# Side-chain recognition between a nanobody and bis(5'-nucleosyl)-tetraphosphatase (symmetrical)

The surface that the nanobody covered on bis(5'-nucleosyl)-tetraphosphatase (symmetrical) was largely helical. A helix near the enzyme's amino terminus offered a mixture of polar, charged and aliphatic groups, alongside an acidic stretch and a loop bearing a tryptophan. Every statement about binding here rests on a prediction, and the structures, like the outcomes, were computed rather than measured.

Target sequence: MNLKQAKELVRGRLSDKRYEHTLNVKKMAVKLAKIYGEDEERAALAALLHDSAKEISKDEMREILRAYPQYAEGGEERPAPVWHGVCAAILARTQWGVTDEAVLSAIACHTAGKPGMTRLDKILYLADMTSAERDWPGVEKLRKLEKKDLDAAMLAALKQTNDFVLSQGKPLDPMSKAAYEDILACSGQNEMERTAESKGL

Starting nanobody: QVQLVESGGGLVQPGGRLRLSCAASGFTGKIAAMFWYRQSPGTERELVAAIYFAGGSTDYGDSVKGRFTISRDNAKTTVYLEMNSLKPEDTATYYCSADTRTRIYWGRGTQVTVSS

Predicted complex (target, then binder):
Amino acid sequence: MNLKQAKELVRGRLSDKRYEHTLNVKKMAVKLAKIYGEDEERAALAALLHDSAKEISKDEMREILRAYPQYAEGGEERPAPVWHGVCAAILARTQWGVTDEAVLSAIACHTAGKPGMTRLDKILYLADMTSAERDWPGVEKLRKLEKKDLDAAMLAALKQTNDFVLSQGKPLDPMSKAAYEDILACSGQNEMERTAESKGL
Amino acid sequence: QVQLVESGGGLVQPGGRLRLSCAASGFTGKIAAMFWYRQSPGTERELVAAIYFAGGSTDYGDSVKGRFTISRDNAKTTVYLEMNSLKPEDTATYYCSADTRTRIYWGRGTQVTVSS
Repeated sequence: MNLKQAKELVRGRLSDKRYEHTLNVKKMAVKLAKIYGEDEERAALAALLHDSAKEISKDEMREILRAYPQYAEGGEERPAPVWHGVCAAILARTQWGVTDEAVLSAIACHTAGKPGMTRLDKILYLADMTSAERDWPGVEKLRKLEKKDLDAAMLAALKQTNDFVLSQGKPLDPMSKAAYEDILACSGQNEMERTAESKGL
Repeated sequence: QVQLVESGGGLVQPGGRLRLSCAASGFTGKIAAMFWYRQSPGTERELVAAIYFAGGSTDYGDSVKGRFTISRDNAKTTVYLEMNSLKPEDTATYYCSADTRTRIYWGRGTQVTVSS
């Protein structure tokens, strides 16, 4: 599946509002990919497909998760708001002929994150929160940060999302908590490695 | 009711031709894309061909490129699969699928058998 085919598919699968959001996420994801040396076509494809299962019914999402337990990533045990990303990755792999594992990973974890997020995973997660139509309080601060420091932006973004979910009295997806802890731990490990290298070990 | 009805399957000799049809009816919303898949007993379902309705772009599985052609009629209610230079490994049940905003629909399938 190429970018033209993906754009045509989601134009038919999404409402006009969701399609406009999708195009804005693509623009932001490509911008961040340029800044961080990521493949722009991978970022564009992942962005085009990220919400491709957003508007299908919950019953259809359950059917997809049950048919592909090897790709379901915790499946129905997770909060329903994260299902569409996992379902979109399953459909892209199994029905739309997307073979690029980096693209599939970014789509699958774009709502909640995960431990071990790649550069592309982080780019798509952030682009979804900071796309041009987003106007939530603090979005401009995150837009500035994400252009300077990808991991700092991810920590801020995950904290914002996790705090919002908890403030609503809703259960936090364990993957979102694990994503935050993993990025924080990797930052501490990188500092320890730099310190060891500066001591000439 | 939404229905996808495949037809045009049958028995054909190697090197032969078939034309499959998928008649779509009862859809009240947009169809985003229609697909042909195939499955043989003991194998995974395989993407054969795709047509995307917004722009008319097509795509094909590697095993059928250059031999099969997907198209749709001007009324946009029927999708076709022209199958040329058929091989024994093309023997399968062929399924039509339609992606919409809210649901993915499947036909019941039509059998294609390529045998001497």

Residues are numbered sequentially along each chain, without an antibody numbering scheme. In the starting model, the binder's CDR2 lay along the amino-terminal helix. Its Tyr52 rested against target Met1, Gln5, Glu8 and Leu9, while its Gly55, Gly56 and Ser57 hydrogen-bonded to target Glu8. In CDR3, Asp99, Arg101 and Arg103 formed salt bridges with target Arg13, Glu55 and Glu60, respectively. Each variant was made from the best design so far, called the baseline, and compared with it.

1. The CDR2 mutation D59Q raised predicted affinity. The aspartate had simply leaned on target Gln5. Glutamine kept that contact, reached target Met1 and formed a hydrogen bond to the backbone of target Trp96. Its extra methylene and its amide, which can donate a hydrogen bond as a carboxylate cannot, probably explained the gain. This variant became the baseline.

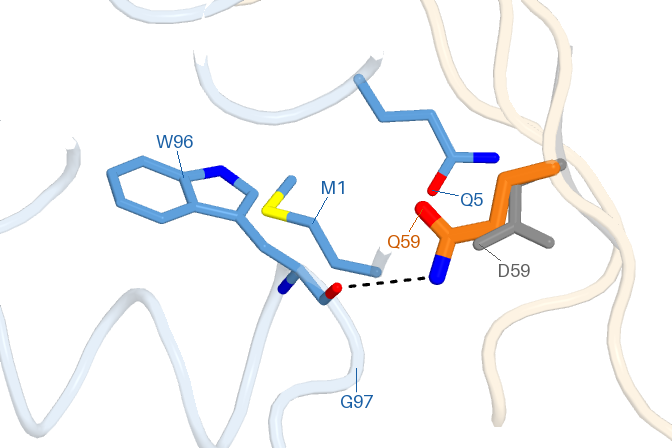
D59Q is shown with the old side chain in gray, the new one in orange, and target Met1, Gln5, Trp96 and Gly97 in blue. Dashes in these pictures mark polar contacts in a single prediction; the description keeps to bonds found in a majority of the models.

2. With Y52A/Q59H, both in CDR2, the nanobody was predicted to bind far worse. In the baseline, binder Tyr52 covered target Met1, Gln5 and Leu9, and binder Gln59 bonded to the target backbone. The variant had no reliable bound position, so its contacts could not be read. Losing either the ring or the flexible amide could have been costly.

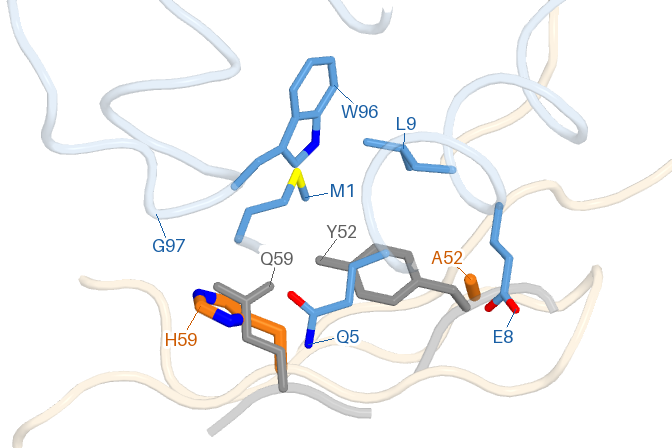
Y52A/Q59H is shown beside target Met1, Gln5, Glu8, Leu9 and Trp96.

3. Predicted affinity fell steeply with the CDR3 pair D99I/R101K. Binder Ile99 still touched target Arg13 but lacked the aspartate's salt bridge to it and its hydrogen bond to target Trp96. Binder Lys101 lay against target Arg13, Leu14 and Glu55 without reproducing the arginine's salt bridge to Glu55. Leaving target charges unpaired was a plausible cause, although the mutations were not tested separately.

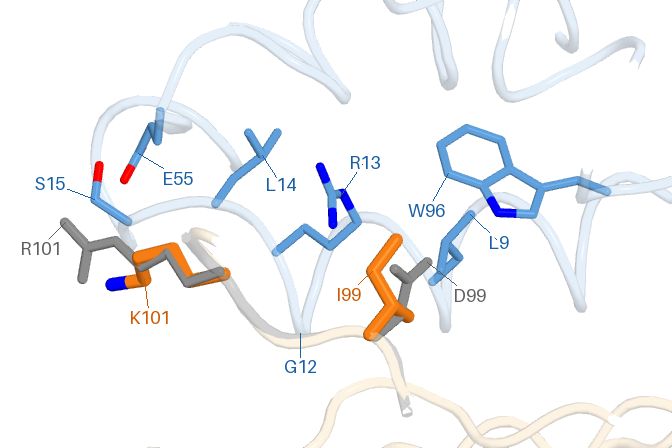
D99I/R101K appears with target Arg13, Leu14, Ser15, Glu55 and Trp96.

4. Y52G/S57Q, in CDR2, brought a large drop in predicted affinity. Glycine removed the binder's ring from target Met1, Gln5 and Leu9, while glutamine replaced a short serine that had bonded to target Glu8 through both backbone and side chain. No dependable model of the complex emerged to show which change mattered more.

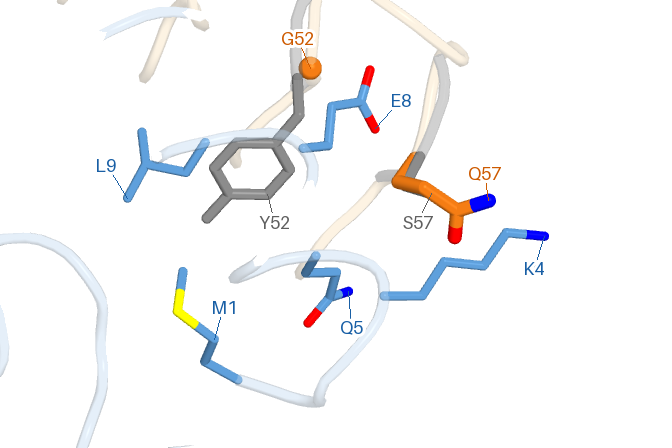
Y52G/S57Q is drawn with target Met1, Lys4, Gln5, Glu8 and Leu9.

5. The single mutation Y52Q was predicted to bind much worse. The nanobody's placement became uncertain, and here the loss could be assigned to binder position 52 alone. A flexible, polar glutamine presumably could not replace the broad aromatic face that tyrosine had presented to target Met1, Gln5 and Leu9.

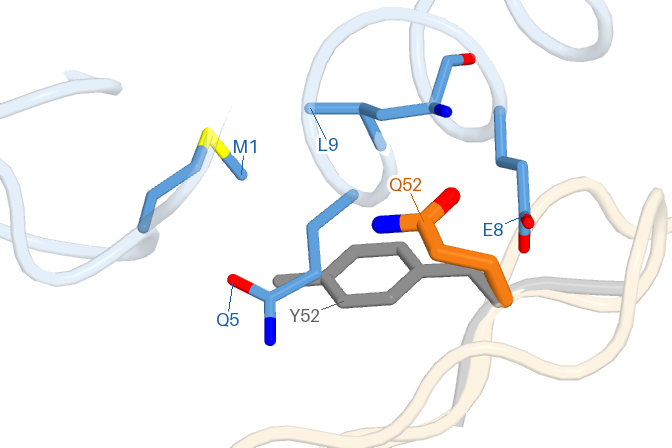
Y52Q is laid onto the earlier design's pose, near target Met1, Gln5, Glu8 and Leu9.

6. G56L, in CDR2, left predicted affinity about the same. Binder Gly56 had hydrogen-bonded to target Glu8 through its backbone, and leucine kept that bond without adding a contact. A main-chain interaction can survive a larger side chain if there is room for it, as there seemed to be here. The mutation was not carried forward.

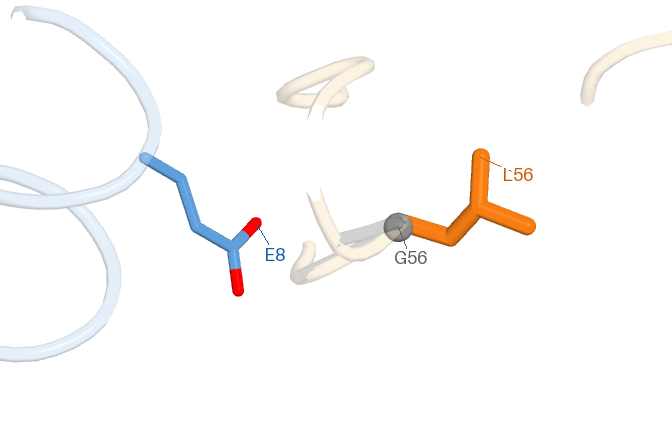
G56L is shown next to target Glu8.

7. Combining CDR2 and CDR3 mutations in Y52T/D99E lowered predicted affinity sharply. Threonine offered much less surface than the tyrosine that had met the target's first helix. Glutamate preserved the charge that had paired with target Arg13, but on a longer arm. The complex could not be modelled with confidence, and the effect of glutamate alone remained unknown.

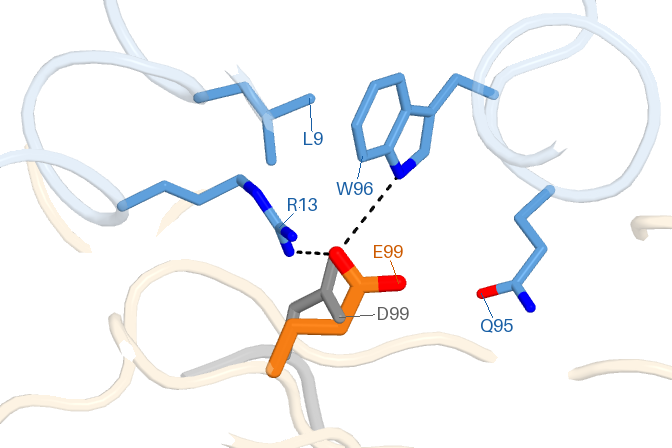
The D99E mutation appears with target Leu9, Arg13, Gln95 and Trp96.

8. The CDR1 variant A32Q/A33W was predicted to bind far worse. Binder Ala32 had sat against target Gly12, and binder Ala33 had only grazed target Leu9. Glycine lets a partner approach a helix closely, so larger side chains may have prevented that approach. There was no trustworthy bound structure in which to check this.

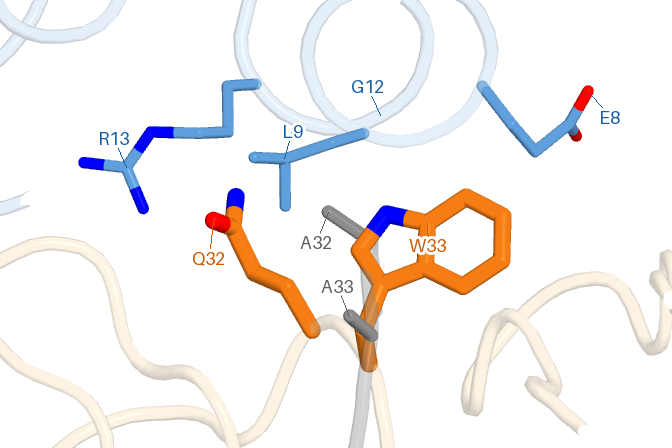
A32Q/A33W is drawn beside target Glu8, Leu9, Gly12 and Arg13.

9. For Y52W/Q59D, in CDR2, predicted affinity fell a long way. The reversion removed the binder amide that had reached the backbone of target Trp96, and no convincing bound arrangement was found. Because this variant differed from the starting nanobody only by Trp52, the result suggested that a larger aromatic ring was a poor substitute for tyrosine against target Met1, Gln5 and Leu9.

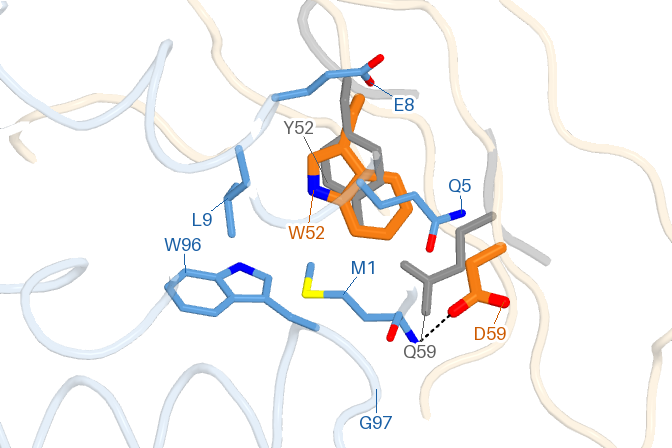
Y52W/Q59D is shown with target Met1, Gln5, Glu8, Leu9 and Trp96.

10. A33Q/R101A, spanning CDR1 and CDR3, was predicted to bind about as well as the baseline. Binder Gln33 made fuller contact with target Leu9, whereas binder Ala101 merely brushed target Arg13, Glu55 and Ile56. The salt bridge to Glu55 disappeared, as did the hydrogen bond from binder Asp99 to target Trp96. Either these bonds contributed little or the new packing offset them. Neither mutation was kept.

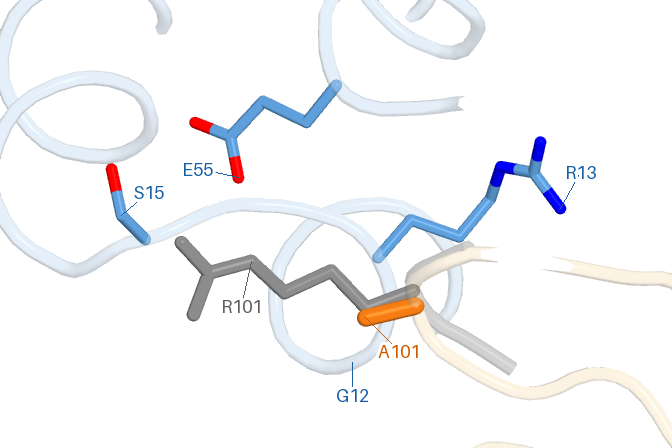
The R101A mutation is drawn with target Gly12, Arg13, Ser15 and Glu55.

11. A large fall in predicted affinity followed Q59V in CDR2. Binder Gln59 had touched target Met1 and Gln5 and bonded to the backbone of target Trp96, but with valine the binding mode was unresolved. Aspartate had also lacked that bond in the starting design, so valine's branched, nonpolar shape may have imposed a further cost.

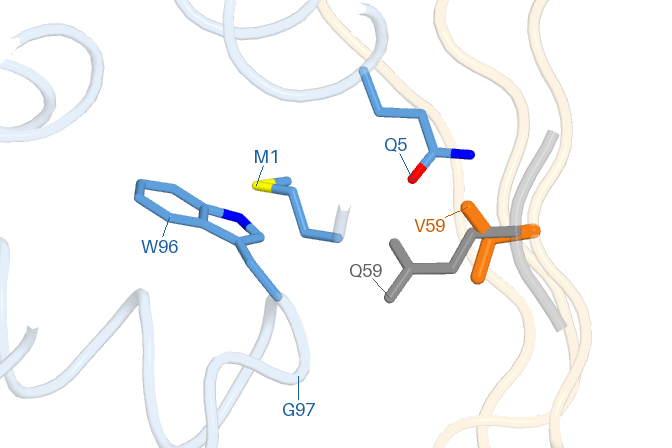
Q59V appears beside target Met1, Gln5, Trp96 and Gly97.

12. With A32V in CDR1, the nanobody was predicted to bind much worse. Valine touched target Leu9 and Arg13 as well as Gly12, which alanine had already met. Elsewhere, binder Ala54 lost its packing against target Arg11, and binder Arg101 its packing against target Glu55. The added bulk probably shifted the neighbouring loops, gaining local contact at the expense of the overall fit.

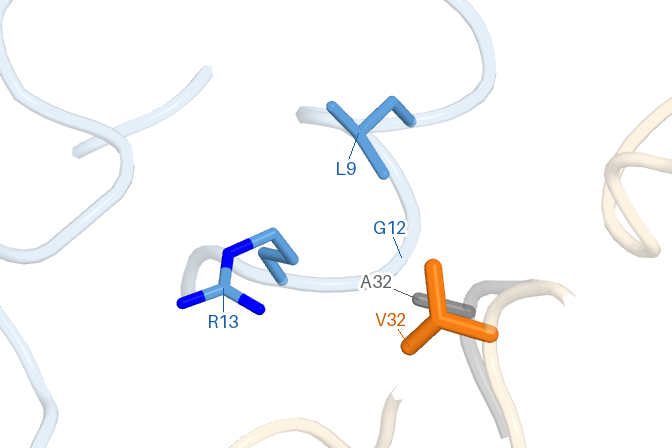
A32V is shown with target Leu9, Gly12 and Arg13.

13. A32H/G55Y, in CDR1 and CDR2, reduced predicted affinity greatly. Binder His32 added a hydrogen bond to the backbone of target Gly12, and binder Tyr55 lay against target Glu8 while keeping the backbone bond to it. However, binder Ala54 and Arg101 lost their packing against target Arg11 and Arg13, respectively, and binder Asp99 lost its bond to target Trp96. One or both larger residues seemed to have disturbed the wider interface.

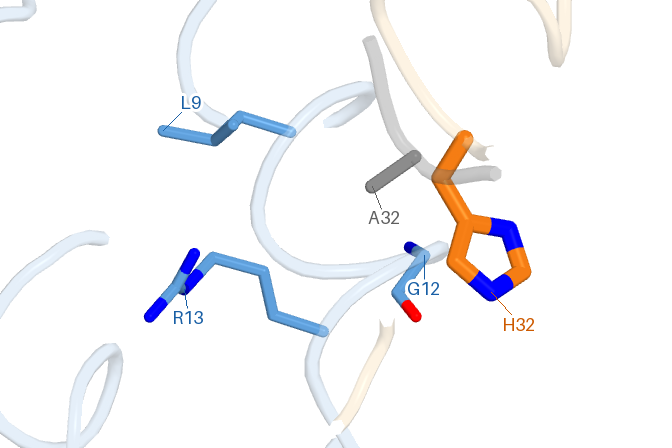
The A32H mutation is drawn near target Leu9, Gly12 and Arg13.

14. Predicted affinity dropped heavily with T58D in CDR2. Binder Thr58 had bonded to target Gln5 through its backbone, which aspartate could in principle also do. The variant could not be placed reliably, and the contacts did not explain the loss.

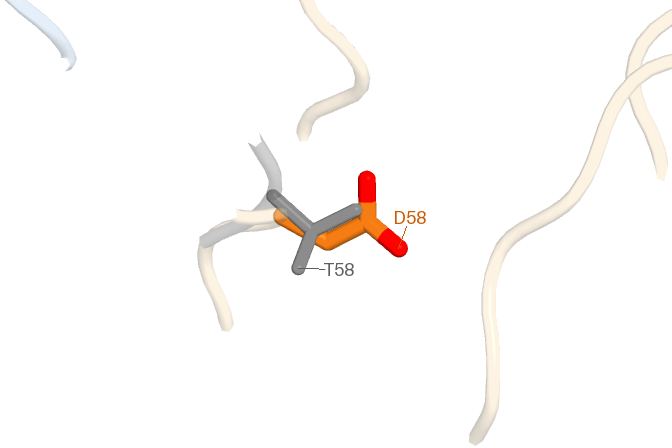
T58D is shown alone, with no target residue near enough to be drawn.

15. F35G/R101E, in CDR1 and CDR3, was predicted to bind better. Binder Gly35 gave up phenylalanine's contact with target Trp96, and binder Glu101 remained against target Arg13 while losing target Ser15 and Glu55. The gains lay elsewhere: binder Lys30 bonded to the backbone of target Arg11 and touched target Gly12, and framework Trp106 met target Gln95. Removing bulk may have let the nanobody settle differently, and glutamate may have suited the positive charge of Arg13, but neither mutation could be credited alone. Both entered the baseline.

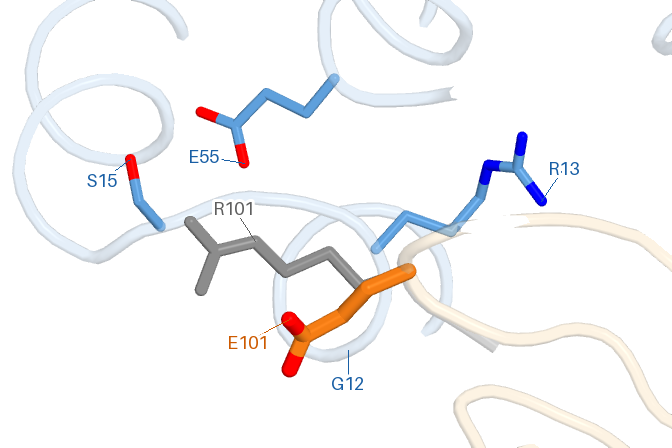
The R101E mutation appears with target Gly12, Arg13, Ser15 and Glu55.

16. On this baseline, the CDR1 mutation A32H caused a steep fall in predicted affinity. Binder Ala32 had fitted against target Gly12 and Arg13, and histidine left no well-defined complex. Together with the valine result, this suggested that the site had little room for more than a methyl group.

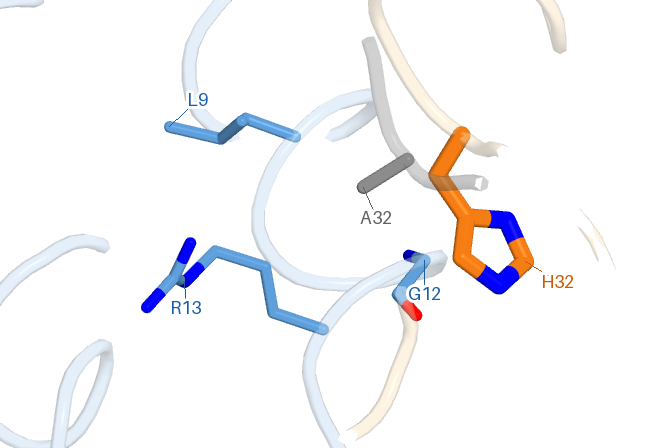
A32H is shown beside target Leu9, Gly12 and Arg13.

The best design overall was variant 15, which carried F35G/D59Q/R101E relative to the start. It was predicted to bind better than the starting nanobody, and its interface was modelled with confidence.

Final nanobody: QVQLVESGGGLVQPGGRLRLSCAASGFTGKIAAMGWYRQSPGTERELVAAIYFAGGSTQYGDSVKGRFTISRDNAKTTVYLEMNSLKPEDTATYYCSADTETRIYWGRGTQVTVSS

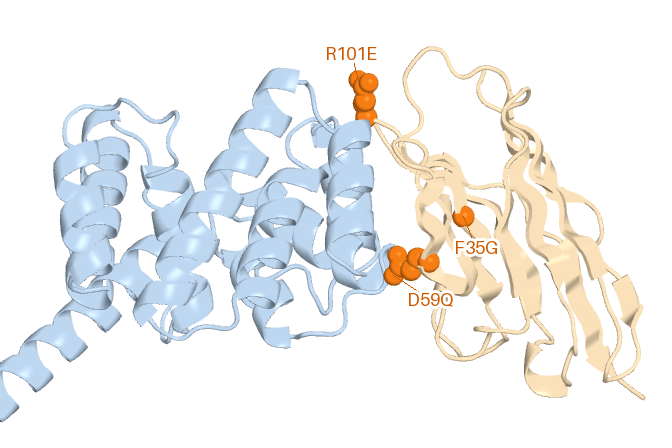
The whole final complex is shown with the target in pale blue, the binder in pale orange and the side chains that differ from the start as orange spheres.

Against this target, the predictions favored a CDR2 fitted closely to the amino-terminal helix. They preferred tyrosine at binder position 52, over target Met1, Gln5 and Leu9, and glutamine at 59, reaching the backbone of target Trp96. Binder residues 55 to 58 supplied main-chain hydrogen bonds to target Glu8 and Gln5, and a small alanine at binder position 32 suited target Gly12.

The favored model also paired binder Asp99 with target Arg13 and binder Arg103 with target Glu60 and Glu63, while binder Tyr37, Ile104 and Trp106 gathered around target Gln95. None of these binder residues was tested alone. Binder position 101 did not need a positive charge, and glutamate there was favored in combination with glycine at 35. The changes to avoid, by these predictions, were replacing binder Tyr52, enlarging Ala32, placing aspartate at 58 or valine at 59, and combining isoleucine at 99 with lysine at 101.